Scientist: The target is a transporter substrate-binding domain-containing protein from Micrococcales: MALAGILLLTACTSIPADAAGTSDRVRGGELRAGITHNPPWTDTSSGEPTGAEVALVESLARALDARVEWVEGSEAVLADALHEGELDMAVGGFTDDTPWTDQAAVTAVYREVRNDRGVTEKHVMLTRPGENRFLVTVEDHLRENGADR

The starting design is a 79-residue minibinder: QELEELMKNYNIEWIIEVLELIKEERGEEEYQKYVNAFLKILELAKKAKTNEERQKAQDLMRSLIRALYKVQEEIEAAQ

How does it sit?

Colleague: All structures and outcomes here are computed predictions, not observations. The binder's first helix lies against the target loop around Thr101. The following loop and second helix meet the target around Pro16 and Gly130, while the fourth helix faces the target helix bearing Asn132 to Arg143. Each variant is compared with the template, the best design so far.

Scientist: Binder Arg62, in the fourth helix, forms a salt bridge with target Glu139, hydrogen-bonds to the Val106 backbone and touches Thr107 and Leu135. Would binding suffer with Arg62 to Phe?

Colleague: Yes, predicted binding suffers greatly, and no reliable pose emerges. The likely cause is that phenylalanine supplies neither the charge nor the hydrogen bond.

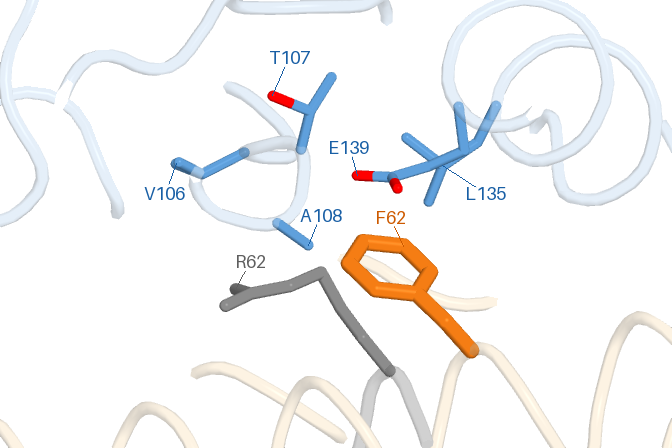
Arg62 to Phe, with the old side chain gray, the new one orange, and target residues including Val106 and Glu139 blue. Each close-up shows one of several predicted models, with close polar atoms joined by dashes; the text counts only contacts that most of the models share.

Scientist: Binder Asn11, in the loop, hydrogen-bonds to the target's Pro16 backbone and contacts Gly130 and Asn132. Does Asn11 to Asp enhance affinity?

Colleague: No, predicted affinity is sharply diminished, and the binder's placement becomes uncertain. Aspartate lacks the amide's hydrogen-bond donor, which probably matters beside a backbone carbonyl.

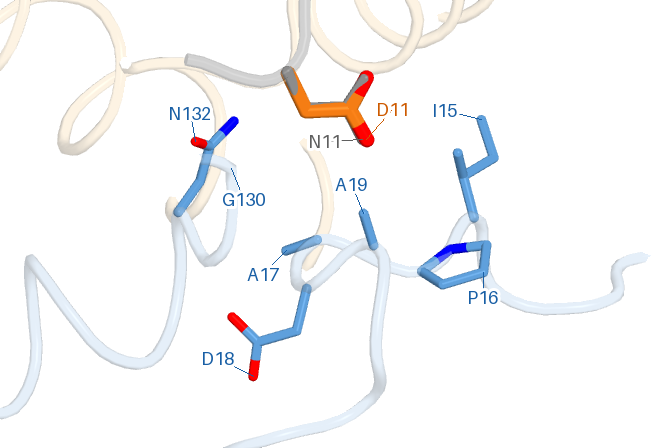
Asn11 to Asp beside target Pro16, Gly130 and Asn132.

Scientist: In the binder's first helix, Glu5 hydrogen-bonds to target Thr101 and touches Asp102. In its fourth, Ile65 rests on target Asn132. Does Glu5 to Thr with Ile65 to Arg improve binding?

Colleague: No, modelled binding declines steeply, with no dependable pose. Threonine may be too short and arginine too bulky, but their effects cannot be separated.

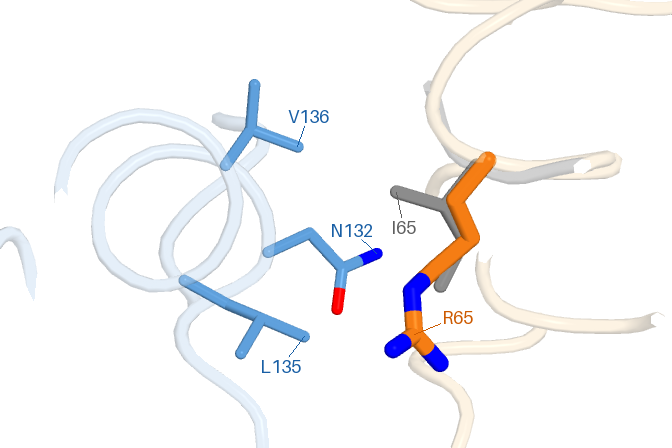
Ile65 to Arg, overlaid on the template's pose, near target Asn132, Leu135 and Val136.

Scientist: Binder Asn9, in the first helix, hydrogen-bonds to the target backbone at Thr101 and Ala104. Is Asn9 to Asp worse?

Colleague: Yes, it is predicted to be worse. Aspartate keeps the contact with target Ala105 and the main-chain bond to Gly130, but loses the Thr101 and Ala104 bonds, presumably because its side chain cannot donate them.

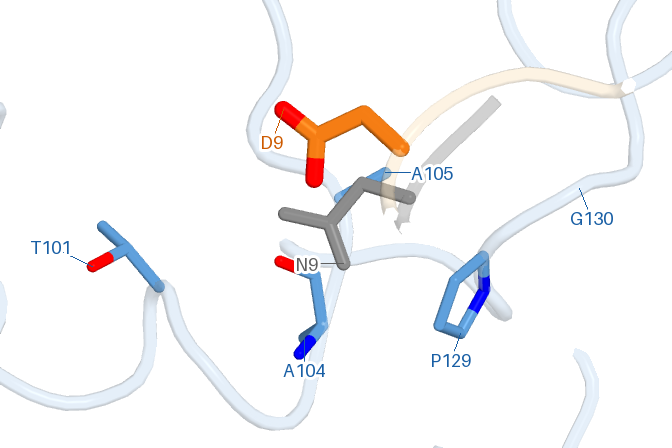
Asn9 to Asp among target Thr101, Ala104, Ala105 and Gly130.

Scientist: The binder's loop residue Tyr10 leans on target Leu135, and its fourth-helix Arg66 pairs with target Glu139 and Asp140. Would Tyr10 to Leu with Arg66 to Gly hurt binding?

Colleague: Yes, computed binding suffers badly, and no pose is trustworthy. Glycine removes the charge and may loosen the helix, though losing the aromatic ring could also contribute.

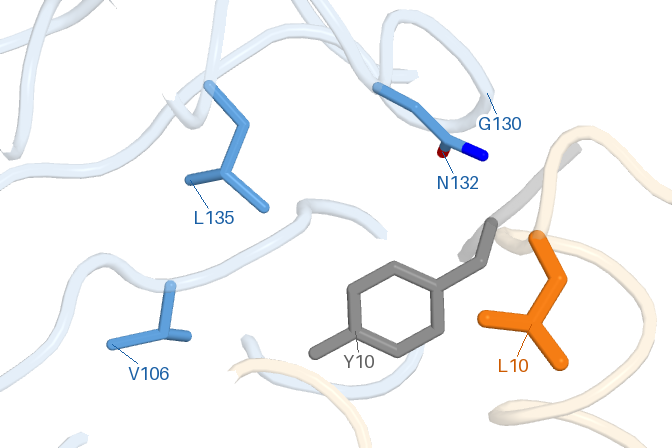
Tyr10 to Leu, overlaid on the template's pose, near target Asn132 and Leu135.

Scientist: Binder Trp14, in the second helix, covers target Ile15, Pro16, Ala17 and Asn132. Does Trp14 to Tyr enhance affinity?

Colleague: No, expected affinity is greatly diminished. Tyrosine keeps the other contacts but loses Ile15, suggesting that this patch needs the broader ring.

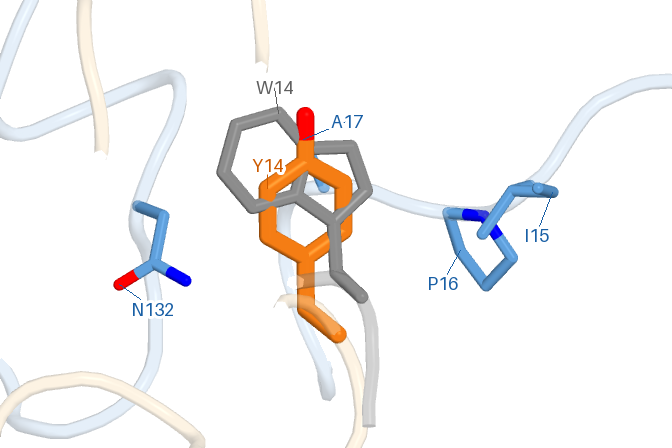
Trp14 to Tyr against target Ile15, Pro16, Ala17 and Asn132.

Scientist: Binder Glu5 meets target Thr101 and Asp102, and binder Tyr10 meets target Leu135. Does Glu5 to Leu with Tyr10 to Gln improve on the template?

Colleague: No, predicted binding declines sharply, leaving the placement unresolved. Losing the hydrogen bond, the ring or both could be responsible.

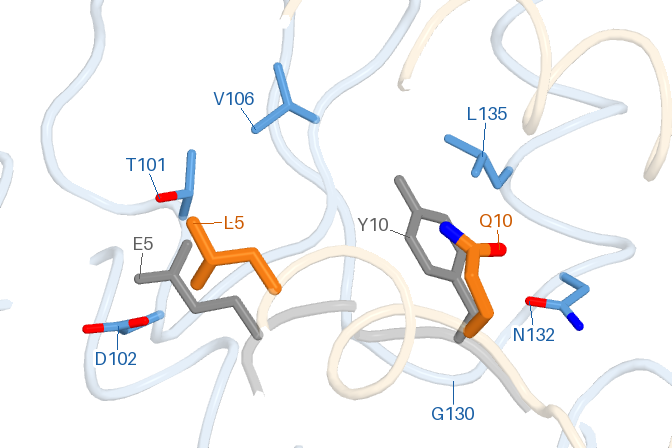
Glu5 to Leu and Tyr10 to Gln near target Thr101, Asp102 and Leu135.

Scientist: Binder Arg66 pairs with target Glu139 and Asp140, but also lies near the positive Arg143. Is Arg66 to Glu worse?

Colleague: Yes, far worse in the prediction. Glutamate touches target Val136, but the salt bridges vanish and it sits near the negative Asp140. The acidic neighbours apparently matter more than Arg143.

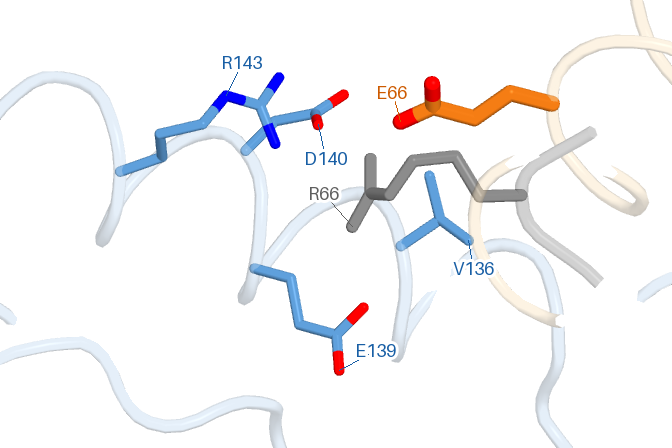
Arg66 to Glu facing target Val136, Glu139, Asp140 and Arg143.

Scientist: Binder Gln58, in the fourth helix, has no consistent target contact. Would binding suffer with Gln58 to Arg?

Colleague: No, predicted binding improves greatly, and this becomes the template. Arginine forms a salt bridge with target Glu139, hydrogen-bonds to the Val106 backbone and touches Ala108. Its length and charge probably suit this acidic site.

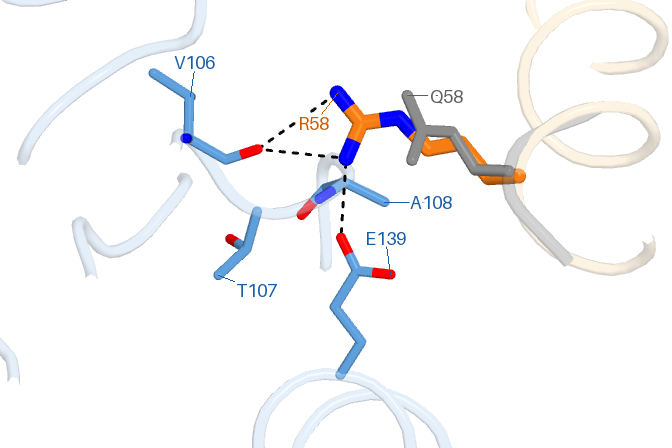
Gln58 to Arg near target Val106, Ala108 and Glu139, with the old binder overlaid on the new pose.

Scientist: Binder Glu17, in the second helix, touches target Ile15. Does Glu17 to Tyr enhance affinity?

Colleague: No, modelled affinity is diminished. Tyrosine touches target Ser14 as well as Ile15, while the binder shifts and its first helix exchanges contacts. These changes do not clearly explain the decline.

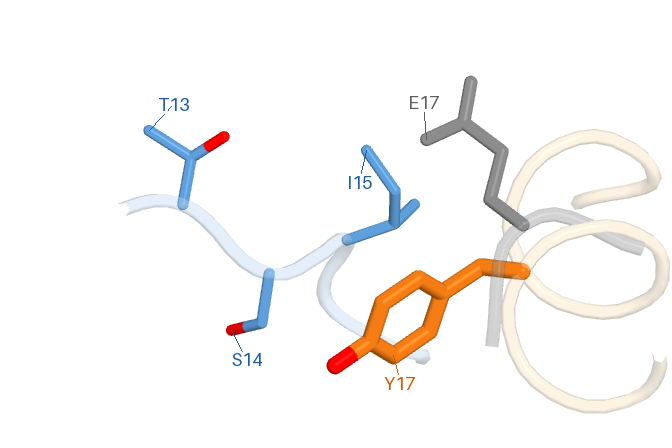
Glu17 to Tyr beside target Thr13, Ser14 and Ile15.

Scientist: Binder Tyr69, in the fourth helix, touches target Ala17 and Arg133, hydrogen-bonding to the latter. Does Tyr69 to Leu improve binding?

Colleague: Yes, predicted binding improves, and the substitution joins the template. Leucine nestles against target Arg133 and Val136, perhaps a better nonpolar fit. The pose also shifts: binder Glu5 gains a hydrogen bond to target Thr101, and binder Lys8 loses a salt bridge to target Asp102.

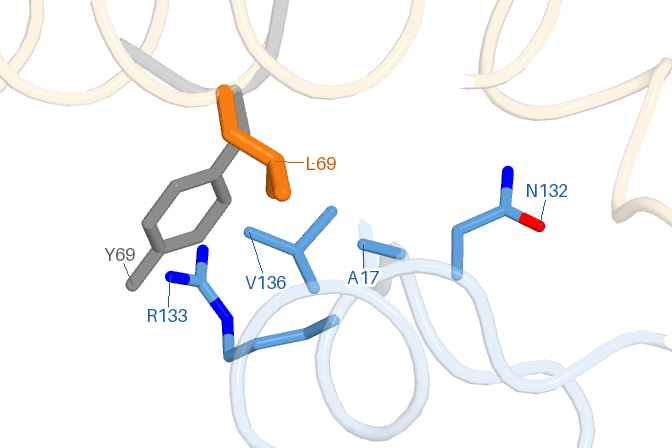
Tyr69 to Leu near target Arg133 and Val136, with the old binder overlaid on the new pose.

Scientist: Binder Tyr10 rests on target Leu135, and binder Gln72, in the fourth helix, hydrogen-bonds to the target's Ile15 backbone. Is Tyr10 to Arg with Gln72 to Phe worse?

Colleague: Yes, it is computed to be far worse, without a credible pose. Every variant so far that replaces Tyr10 fares badly, but each carries another substitution, so the ring's importance remains an inference.

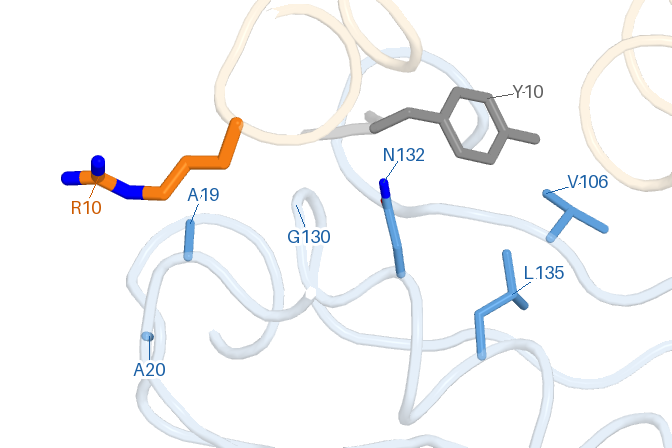
Tyr10 to Arg, overlaid on the template's pose, near target Gly130, Asn132 and Leu135.

Scientist: Binder Asn11 now hydrogen-bonds to the target backbone at Pro16 and Ala17. Would binding suffer with Asn11 to Gln?

Colleague: Yes, it is expected to suffer. Glutamine keeps the Pro16 bond but loses the Ala17 bond, so the extra length probably misplaces the amide.

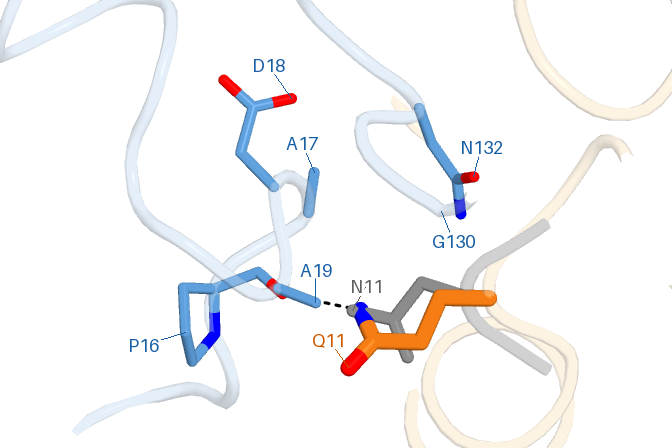
Asn11 to Gln beside target Pro16, Ala17 and Gly130.

Scientist: Binder Glu76, late in the fourth helix, touches target Ser14. Does Glu76 to Asp enhance affinity?

Colleague: No, predicted affinity is comparable, and the template stays. The shorter side chain makes no lasting contact, suggesting that touching Ser14 contributes little.

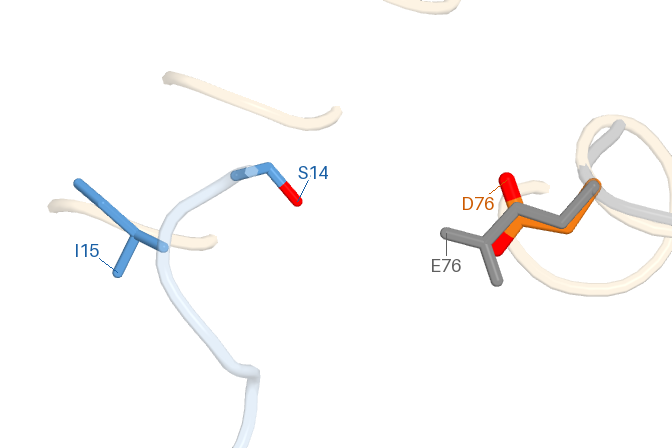
Glu76 to Asp near target Ser14 and Ile15.

Scientist: Binder Val18, in the second helix, has no regular partner on the target. Does Val18 to Tyr improve binding?

Colleague: No, modelled binding declines, although tyrosine touches target Ile15 and hydrogen-bonds to its backbone. The binder shifts, its first helix trading bonds to target Thr101 for others, so accommodating the ring may cost more than it gains.

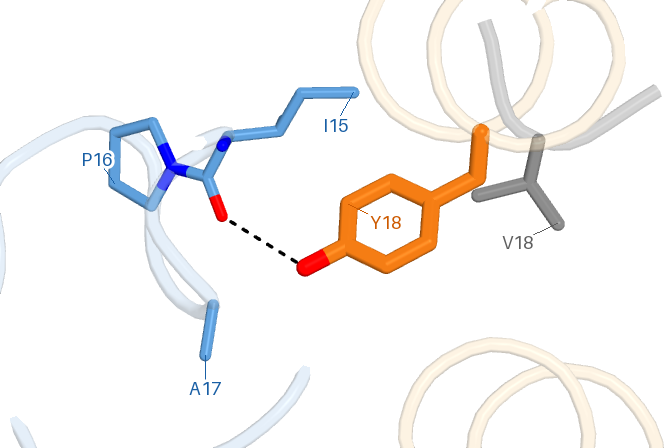
Val18 to Tyr near target Ile15, Pro16 and Ala17.

Scientist: Binder Asn11 bonds to target Pro16 and Ala17, and binder Ile65 sits on target Asn132. Is Asn11 to Tyr with Ile65 to Ser worse?

Colleague: Yes, it is predicted to be much worse. Tyrosine touches target Ile15, Asp18, Ala19 and Gly130 but loses the amide's bonds, while serine only grazes Asn132. Either loss could matter.

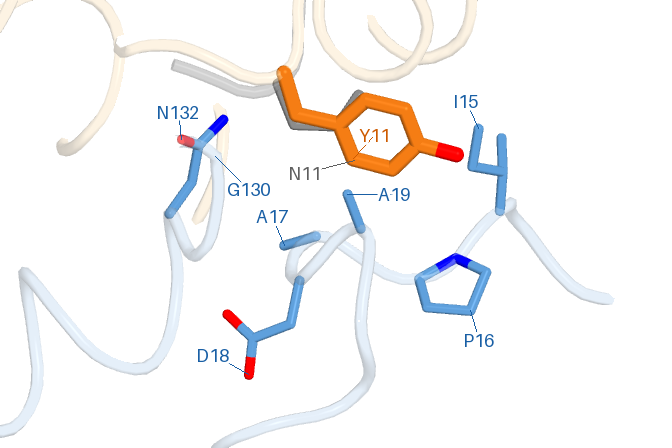
Asn11 to Tyr among target Ile15, Asp18, Ala19 and Gly130.

Scientist: Binder Leu69 lies against target Arg133 and Val136. Would Leu69 to His hurt binding?

Colleague: Yes, computed binding suffers greatly. Histidine keeps Arg133 but loses Val136, and the pose shifts. Tyrosine also misses Val136, so an aliphatic side chain seems to fit better than either ring.

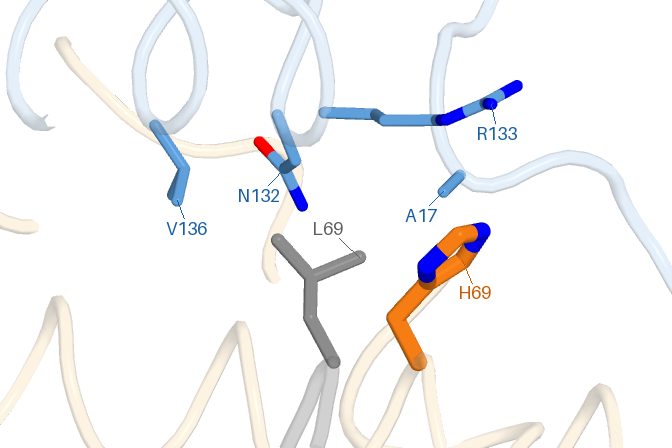
Leu69 to His beside target Arg133 and Val136.

Scientist: Binder Asn9 hydrogen-bonds to the target backbone at Thr101 and Ala104, and binder Gln55, in the fourth helix, does so at Asp96. Does Asn9 to Gln with Gln55 to Arg enhance affinity?

Colleague: Yes, predicted affinity is enhanced, and both enter the template. Glutamine bonds to the target backbone at Thr101 and Val106, while arginine forms a salt bridge with target Asp96 despite the nearby Lys122. Binder Arg58 also gains a bond to the target's Asp96 backbone. The added reach and charge may help, but neither substitution can be credited alone.

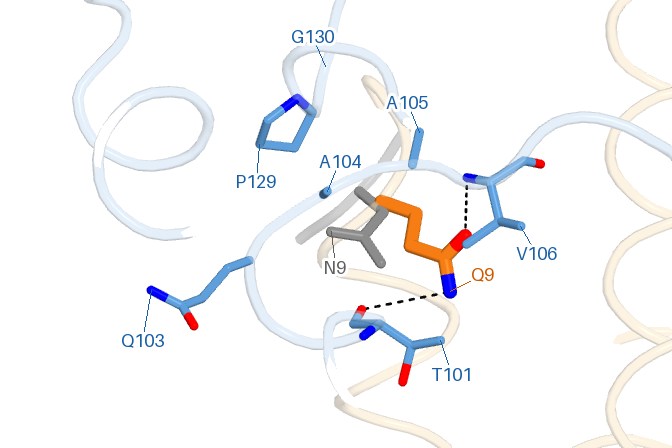
Asn9 to Gln among target Thr101, Ala105, Val106 and Gly130.

Scientist: Binder Glu52, in the fourth helix, makes no persistent target contact. Does Glu52 to Lys improve binding?

Colleague: No, predicted binding is on a par, so the template stands. Lysine finds no stable partner either, which probably explains why reversing the charge matters little.

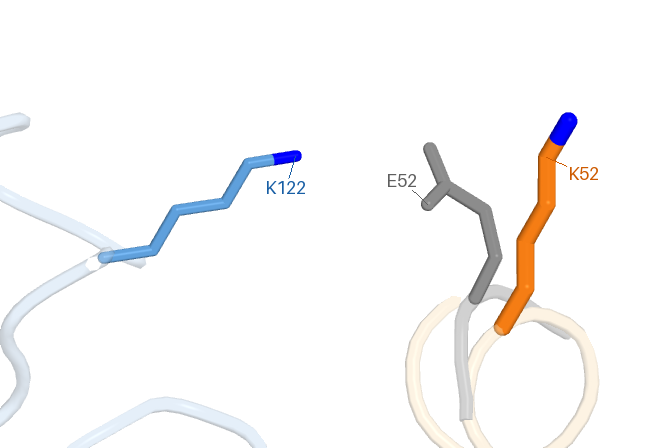
Glu52 to Lys with target Lys122.

Scientist: Which design ranks best overall?

Colleague: It carries Asn9 to Gln, Gln55 to Arg, Gln58 to Arg and Tyr69 to Leu: QELEELMKQYNIEWIIEVLELIKEERGEEEYQKYVNAFLKILELAKKAKTNEERRKARDLMRSLIRALLKVQEEIEAAQ

Its interface is confidently modelled, and its predicted binding is far better than the starting design's.

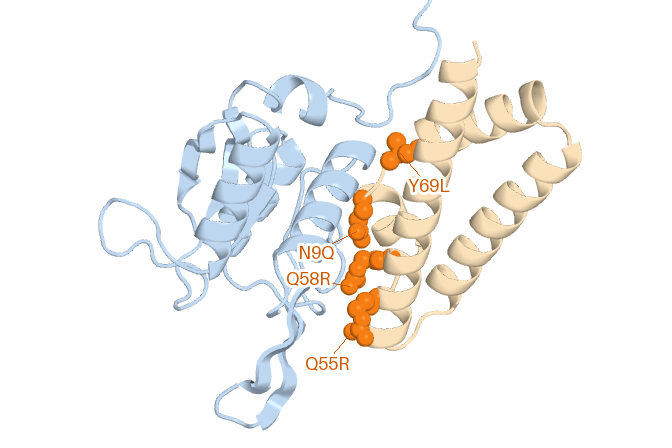
The whole final complex, with the target pale blue, the binder pale orange and side chains that differ from the start as orange spheres.

Scientist: What does this target want from a binder?

Colleague: The predictions favor arginines along the binder's fourth helix, facing acidic side chains and backbone carbonyls. Binder Arg62 and Arg66 engage the target's Glu139 and Asp140 patch. Binder Arg58 initially reaches target Glu139, but meets Asp96 and Val106 in the best design. On the same helix, leucine is favored at 69, against target Arg133 and Val136.

They also favor amides that donate hydrogen bonds to the target backbone: asparagine at binder position 11, and asparagine or glutamine at 9, with glutamine supported only alongside Arg55. Position 14 prefers tryptophan's broad ring. Keeping binder Tyr10 and Ile65 looks prudent, though that evidence comes from paired substitutions.

Binder positions 52 and 76 tolerate the substitutions tried. The predictions disfavor acidic side chains at 9, 11 and 66, phenylalanine at 62, histidine at 69, and tyrosine at 17 or 18, even where it adds contacts.